# Reading an antibody interface on a VRR-NUC domain-containing protein

The target is a VRR-NUC domain-containing protein, possibly just one domain of it, and the binder is an antibody Fv with a heavy chain (HC) and a light chain (LC). Both the structures and the binding verdicts drawn from them are computed, not measured.

Target sequence: MLEKTIEKKLHMGVKDLKCGALCLKFTSPGYNGVPDRIILLPGAKVIFAETKKPGEKERKRQEYVQSLFKGLGFEVYSTVDNPEYVNQIIERCKEVAEIELEKLCTS

Starting design: VH: QVQLVQSGAEVKKPGASVKVSCKGSGYIFPLFAQHWVRQAPGQRLEWIGEIFPAENEIKYNQKFKGRVTLTVDISASTAYMELSSLRSEDTAVYYCARPFFFDILVIWGQGTLVTVSS VL: DVVMTQSPLSLPVTPGEPASISCRSSQSLLSDNGYNFLNWYLQKPGQSPQLLIYGASKSVSGVPDRFSGSGSGTDFTLKISRVEAEDVGVYYCMQPLQSPPTFGQGTKVEIK

The predicted pose of the binder on its target:
Amino acid sequence: MLEKTIEKKLHMGVKDLKCGALCLKFTSPGYNGVPDRIILLPGAKVIFAETKKPGEKERKRQEYVQSLFKGLGFEVYSTVDNPEYVNQIIERCKEVAEIELEKLCTS
Amino acid sequence: QVQLVQSGAEVKKPGASVKVSCKGSGYIFPLFAQHWVRQAPGQRLEWIGEIFPAENEIKYNQKFKGRVTLTVDISASTAYMELSSLRSEDTAVYYCARPFFFDILVIWGQGTLVTVSS
Amino acid sequence: DVVMTQSPLSLPVTPGEPASISCRSSQSLLSDNGYNFLNWYLQKPGQSPQLLIYGASKSVSGVPDRFSGSGSGTDFTLKISRVEAEDVGVYYCMQPLQSPPTFGQGTKVEIK
């Protein structure tokens, strides 16, 4: 399974939630090793993901940068290399969306 | 707070057209689709179509056979539904609705009664 | 079109007693990841529909806990454990999965 298939599954899974969330490619010129995906969710929630080919692992620089993001309190999904892990991320995004649904229904 | 406010009741003759407006407030209008649903007296709710303002994507229920036109005015945060060649069976309350995740219709307008009679 | 069939269509109930409403779909509403695309709405007299349950069984905030949804695939149930006067109205099931989205006929709940 190619990394592009994992990336596409994640992108389409977030889009198919239809909650206004954006799953974008994330880069930081001049700062190597950032996660390659950023997910922007309603309620100002941000989730990062590092997609990989099945069996491929993070380089040491990527591990370090992901630990910094986690240390700042951001959710980071490392080594996203299979459909089941993508489904876990989509389920997390759905949980975030459900919180926003509750706000709409109680306002 | 998120609200959808629709235009007032209309009385029309068969063969005429009607255009119902739906103004959204309390949210970023282009980020969400606008759905249209109607309810004839004693009948079930019937989906008419949806328009996604940011991408100008439109889907119609084929039952209306090209009689319905959905449009938006983004600067006015307003969606419109026009139904042409009206028949007496088009007498109904017409609702706009805003979805949330999985196309759950969460926020509804107050409804617009359209009466078609000679 | 996915046909949504509700039963009963009229449901007079004594206050404090339970009520149960069935909804069946002509096609499965269960997604590959286990989500059921089945919503329940209440339309009180003179009002727009309001969302009660999504995903077959998930109640929105503000909906009393006497309302519960269950079922999967093609067969779904809405239960009211003890009906109160404010529960009167027409209950609709709705599927948003297949285009066009479709609603059941409605079940009119009345106090007798």

Numbering runs sequentially along each chain, following no antibody scheme.

In the starting model, CDR-H3 lies across the target's helices and an adjoining loop. HC Phe100 and Phe101 rest against a patch including target Cys19, Ala97 and Leu101, HC Phe102 meets target Leu17, and HC Asp103 pairs with target Lys18. LC Tyr54 and CDR-L2 line the target helix from Glu98 to Cys105.

Each mutant is built on, and compared with, the best design so far, called the reference.

## 1. LC N33R

LC Asn33, in CDR-L1, has no steady contact with the target. With N33R, the binder's predicted affinity rises, and this mutant becomes the reference.

Arg33 sits near target Lys9, a like charge, which hardly explains a gain. Later models show it hydrogen bonding to target Asn87 and touching Ile90, so its longer reach may be what helps.

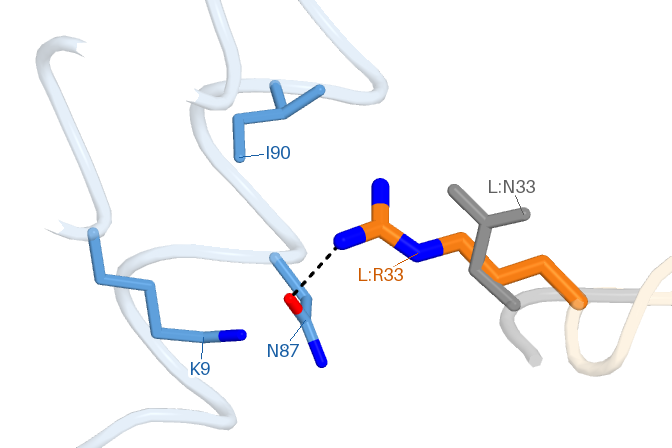
LC N33R, with the old side chain gray, the new one orange, and target Lys9, Asn87 and Ile90 blue. These views use one predicted model apiece and draw its polar contacts as dashes; the text counts only contacts that most of the models share.

## 2. HC F32T, HC I107V and LC S61M

HC Phe32 covers target Cys19 and Gly20, HC Ile107 grazes target Leu104, and LC Ser61 touches target Glu102. If these substitutions are applied, binding is expected to stay about flat, so the reference stands.

Thr32 loses contact, Val107 changes little, and Met61 reaches target Thr106 while its backbone hydrogen bonds to Glu102. Losses and gains may cancel.

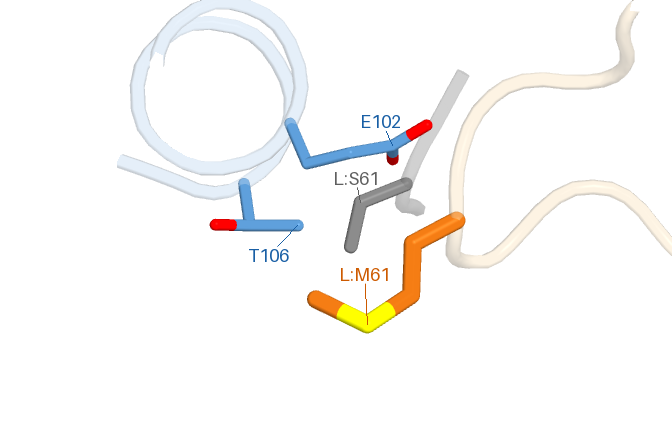
LC S61M beside target Glu102 and Thr106.

## 3. HC F101M, HC F102H and LC S61H

HC Phe101 contacts target Cys19, Ala97, Glu98 and Leu101, HC Phe102 lies against target Leu17 and Lys94, and LC Ser61 meets target Glu102. Modeled together, these substitutions appear to impair binding and are dropped.

Met101 gains a backbone hydrogen bond with target Lys18, and His61 reaches target Thr106. His102 keeps the backbone bond to target Leu17 but loses its packing, and LC Tyr35 leaves target Lys94. Polar histidine may suit position 102 poorly, though its effect is not isolated.

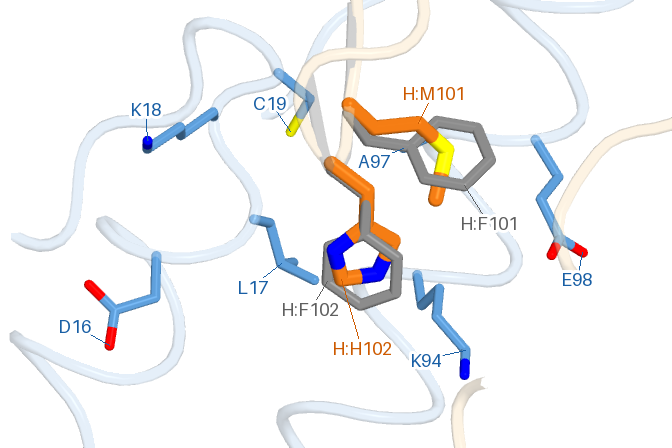
HC F101M and F102H among target Leu17, Lys18, Cys19, Lys94, Ala97 and Glu98.

## 4. HC F32R

HC Phe32, in CDR-H1, leans on the target loop at Cys19 and Gly20. Following F32R, predicted affinity decreases relative to the reference, so phenylalanine stays.

Arg32 hydrogen bonds to the backbone of target Cys19, but the ring's packing is gone and HC Val106 loses target Leu104. The bond probably cannot repay that lost nonpolar contact.

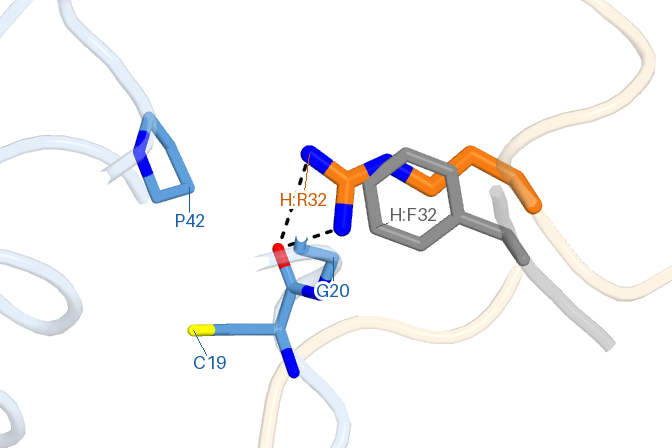
HC F32R near target Cys19, Gly20 and Pro42.

## 5. HC F100S, HC F101L and LC D32S

HC Phe100 nestles among target Cys19, Pro42, Ala97, Glu100, Leu101 and Leu104. HC Phe101 shares part of that patch, while LC Asp32 has no steady partner. With these substitutions, predicted affinity falls sharply, and none is kept.

The model no longer places the binder reliably. Shrinking the well-surrounded Phe100 to serine is a plausible cause, but this mutant cannot separate the changes.

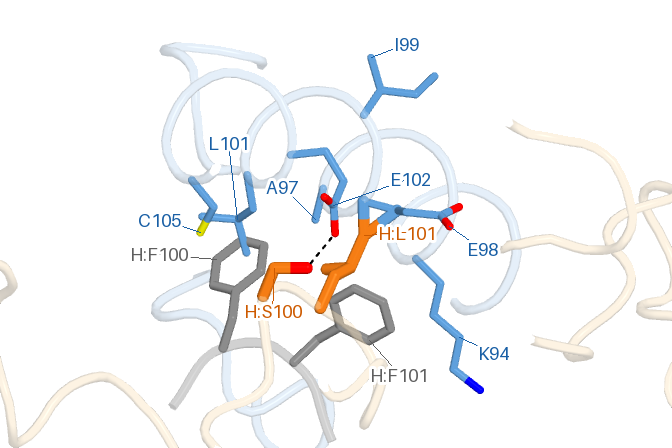
HC F100S and F101L, with target residues including Ala97, Glu98 and Leu101.

## 6. HC R98M, F100W and F102W

HC Arg98 skims target Leu104, HC Phe100 fills the patch around target Ala97, and HC Phe102 touches target Leu17 and Lys94. If all three are replaced, modeled binding stays about level, and the reference is unchanged.

Both tryptophans preserve the old packing, suggesting room for larger rings, and Trp100 hydrogen bonds to the backbone of target Ala97. Additions elsewhere, including a salt bridge from HC Glu50 to target Lys18, come as HC Phe101 loses target Cys19.

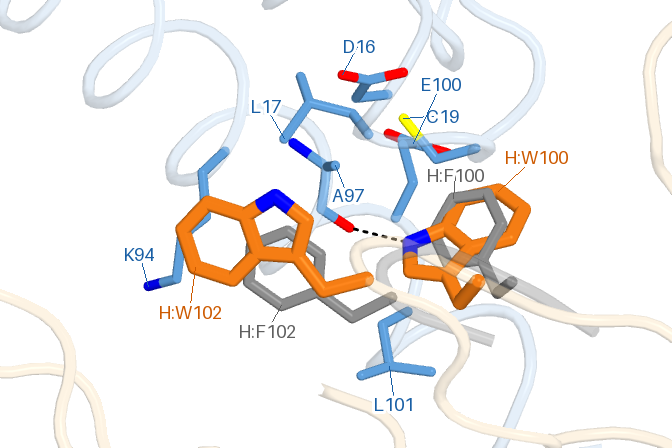
HC F100W and F102W against target Leu17, Cys19, Lys94, Ala97 and Leu101.

## 7. LC Y35L

LC Tyr35, in CDR-L1, rests on target Lys94. Y35L is modeled here, and it appears to impair binding severely. Tyrosine stays.

No dependable binding arrangement emerges. The Lys94 contact alone seems too little to explain this, so the ring may also support the surrounding binder loops.

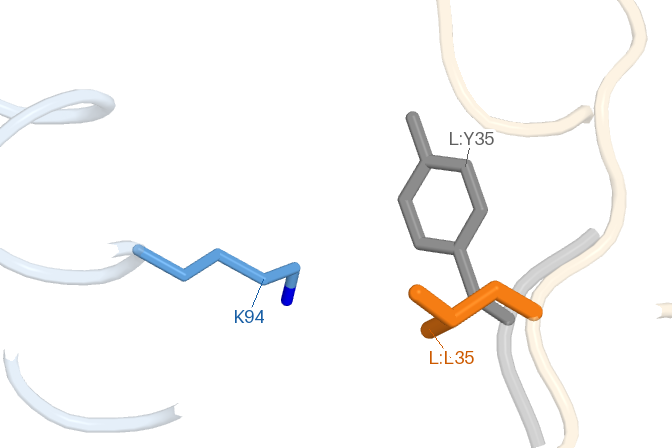
LC Y35L with target Lys94.

## 8. HC L31T, HC D103Q and LC S61R

HC Leu31 brushes target Gly20, HC Asp103 forms a salt bridge with target Lys18, and LC Ser61 touches target Glu102. Predicted affinity after these substitutions decreases, and the reference holds.

Thr31 has no steady contact, Arg61 still meets target Glu102, and neutral Gln103 scarcely reaches target Lys18. The lost salt bridge is the likeliest cause, although D103Q is not tested alone.

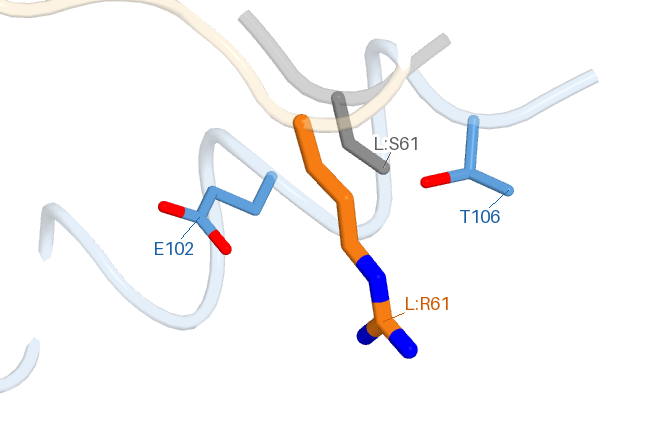
LC S61R near target Glu102 and Thr106.

## 9. HC F102L

HC Phe102 shares a backbone hydrogen bond with target Leu17 and presses against both Leu17 and Lys94. With F102L, computed affinity falls, and the mutant is set aside.

Leu102 retains the Leu17 contacts but loses target Lys94, as does LC Tyr35. In this version of the loop, the smaller side chain apparently leaves the lysine's nonpolar stem poorly covered.

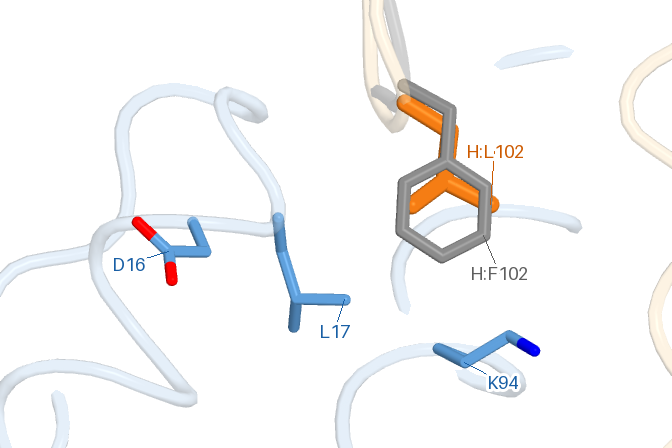
HC F102L beside target Asp16, Leu17 and Lys94.

## 10. HC F101L

HC Phe101 sits against target Cys19, Ala97, Glu98 and Leu101. If F101L is applied alone, binding is predicted to go up, making this the new reference.

The leucine keeps target Ala97 and Glu98, picks up Leu17 and forms a backbone hydrogen bond with Lys18, although LC Tyr35 loses target Lys94. Less bulk may let the backbones approach. Methionine allows the same bond in mutant 3, where the accompanying substitutions may mask any benefit.

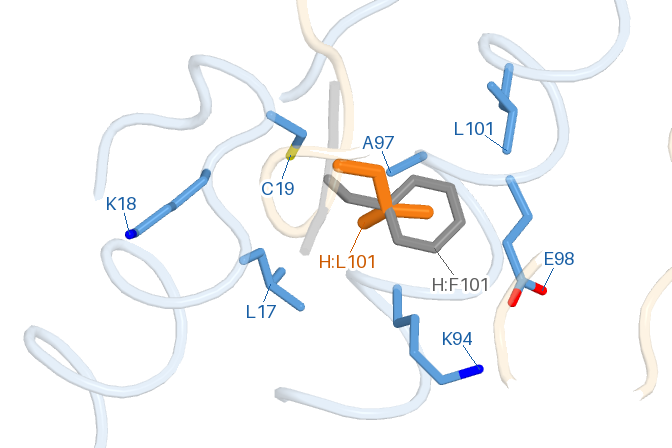
HC F101L among target Leu17, Lys18, Cys19, Ala97 and Glu98.

## 11. HC F52Y

HC Phe52, in CDR-H2, makes no lasting target contact. In the model, F52Y appears to leave binding essentially unaffected, and it is not adopted.

Tyr52 also stays clear of the target, so its hydroxyl presumably has nothing there to engage.

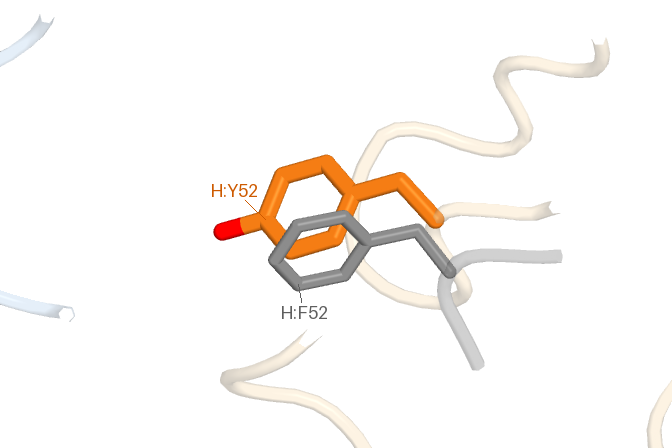
HC F52Y, with no target residue close enough to draw.

## 12. LC K58D

LC Lys58, in CDR-L2, forms a salt bridge with target Glu98 but also lies near target Lys94. Following K58D, predicted affinity is roughly maintained, and the reference keeps lysine.

Asp58 gives up the bridge and faces the like-charged Glu98, while LC Tyr35 regains target Lys94. With both charges nearby on the target, neither sign may have a clear advantage.

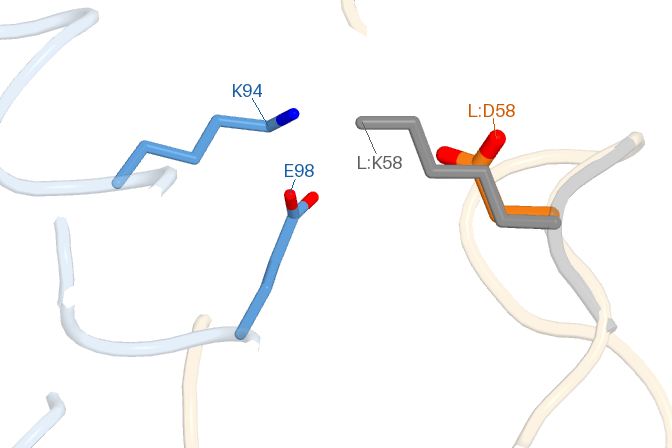
LC K58D near target Lys94 and Glu98.

## 13. LC V60Y

LC Val60 touches target Cys105, near the end of the helix. With V60Y, modeled affinity drops, so valine remains.

Tyr60 hydrogen bonds to the target backbone at Leu101 and Cys105 and packs more widely, while LC Tyr54 gains a hydrogen bond to target Glu102. These contacts do not explain the decline, though accommodating the larger ring may carry a cost.

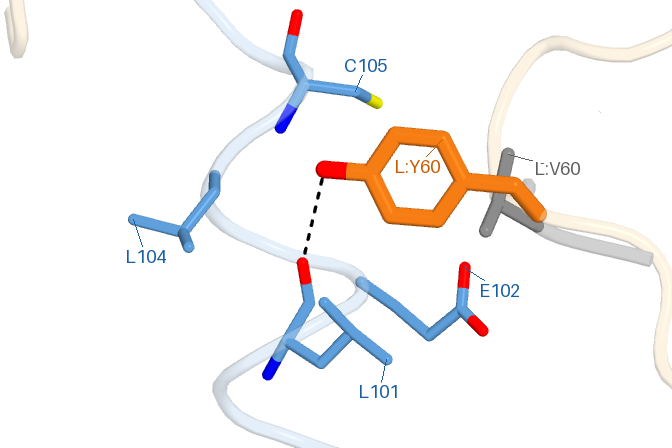
LC V60Y alongside target Leu101, Glu102, Leu104 and Cys105.

## 14. HC L31Q, E55Q and F102L

HC Leu31 and Glu55 have no steady target partners, while HC Phe102 contacts target Leu17 and Lys94. If these substitutions are made together, predicted binding goes up, and all three enter the reference.

Neither glutamine makes steady contact. Unlike in mutant 9, Leu102 holds both target Leu17 and Lys94, and LC Tyr35 returns to that lysine. The neighboring HC Leu101 may help it seat, or the glutamines may act indirectly, so no single substitution earns the credit.

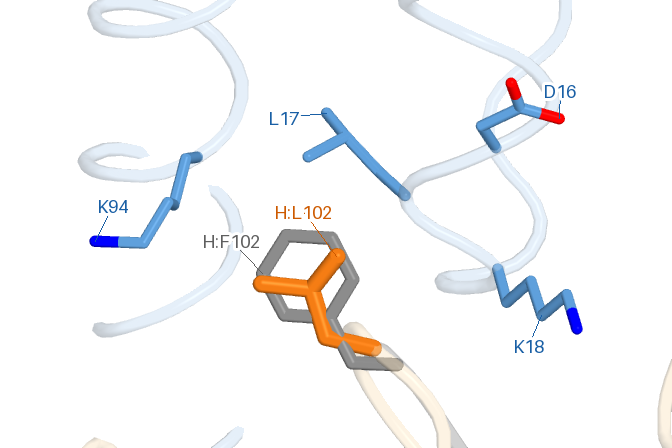
HC F102L with target Asp16, Leu17, Lys18 and Lys94.

## 15. HC F100Q

HC Phe100 spans target Cys19, Pro42 and the helix from Ala97 to Leu104. When F100Q is modeled, it appears to weaken binding, and it is discarded.

Gln100 retains only target Leu101 and Leu104, and HC Leu101 loses its backbone bond with target Lys18. Despite new packing by HC Ile104 and Val106, a flexible polar side chain seems a poor replacement for the ring.

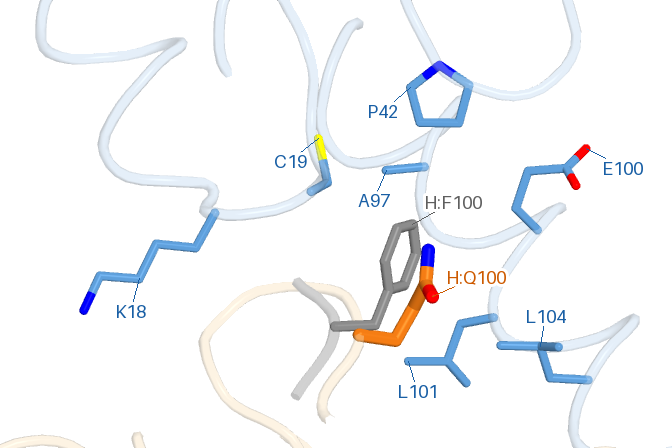
HC F100Q among target Lys18, Cys19, Pro42, Ala97, Leu101 and Leu104.

## What this target wants

The best design is mutant 14, carrying LC N33R and HC L31Q, E55Q, F101L and F102L. It is predicted to bind far better than the start, with a confidently modeled interface.

Final design: VH: QVQLVQSGAEVKKPGASVKVSCKGSGYIFPQFAQHWVRQAPGQRLEWIGEIFPAQNEIKYNQKFKGRVTLTVDISASTAYMELSSLRSEDTAVYYCARPFLLDILVIWGQGTLVTVSS VL: DVVMTQSPLSLPVTPGEPASISCRSSQSLLSDRGYNFLNWYLQKPGQSPQLLIYGASKSVSGVPDRFSGSGSGTDFTLKISRVEAEDVGVYYCMQPLQSPPTFGQGTKVEIK

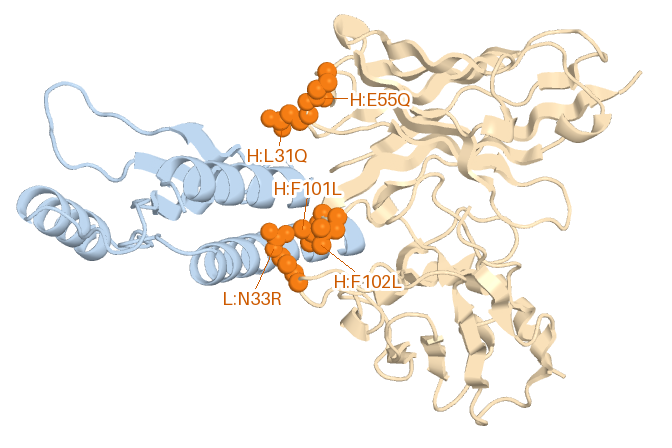
The final complex, with the target pale blue, the binder pale orange and side chains that differ from the start as orange spheres.

The predictions favor a hydrophobic CDR-H3 whose backbone pairs with target Leu17 and Lys18. That means an aromatic ring at HC 100, leucine at HC 101, and a nonpolar side chain at HC 102 that reaches target Lys94, which leucine manages only in some settings. Beside them, aspartate at HC 103 seems worth keeping for target Lys18.

Around this core, the models favor phenylalanine at HC 32, arginine at LC 33, tyrosine at LC 35 and compact valine at LC 60, while HC 52 and LC 58 tolerate the changes tried. They argue against polar replacements for the rings at HC 32 and 100, against trading LC Tyr35 for leucine, and against assuming that extra hydrogen bonds will raise predicted affinity.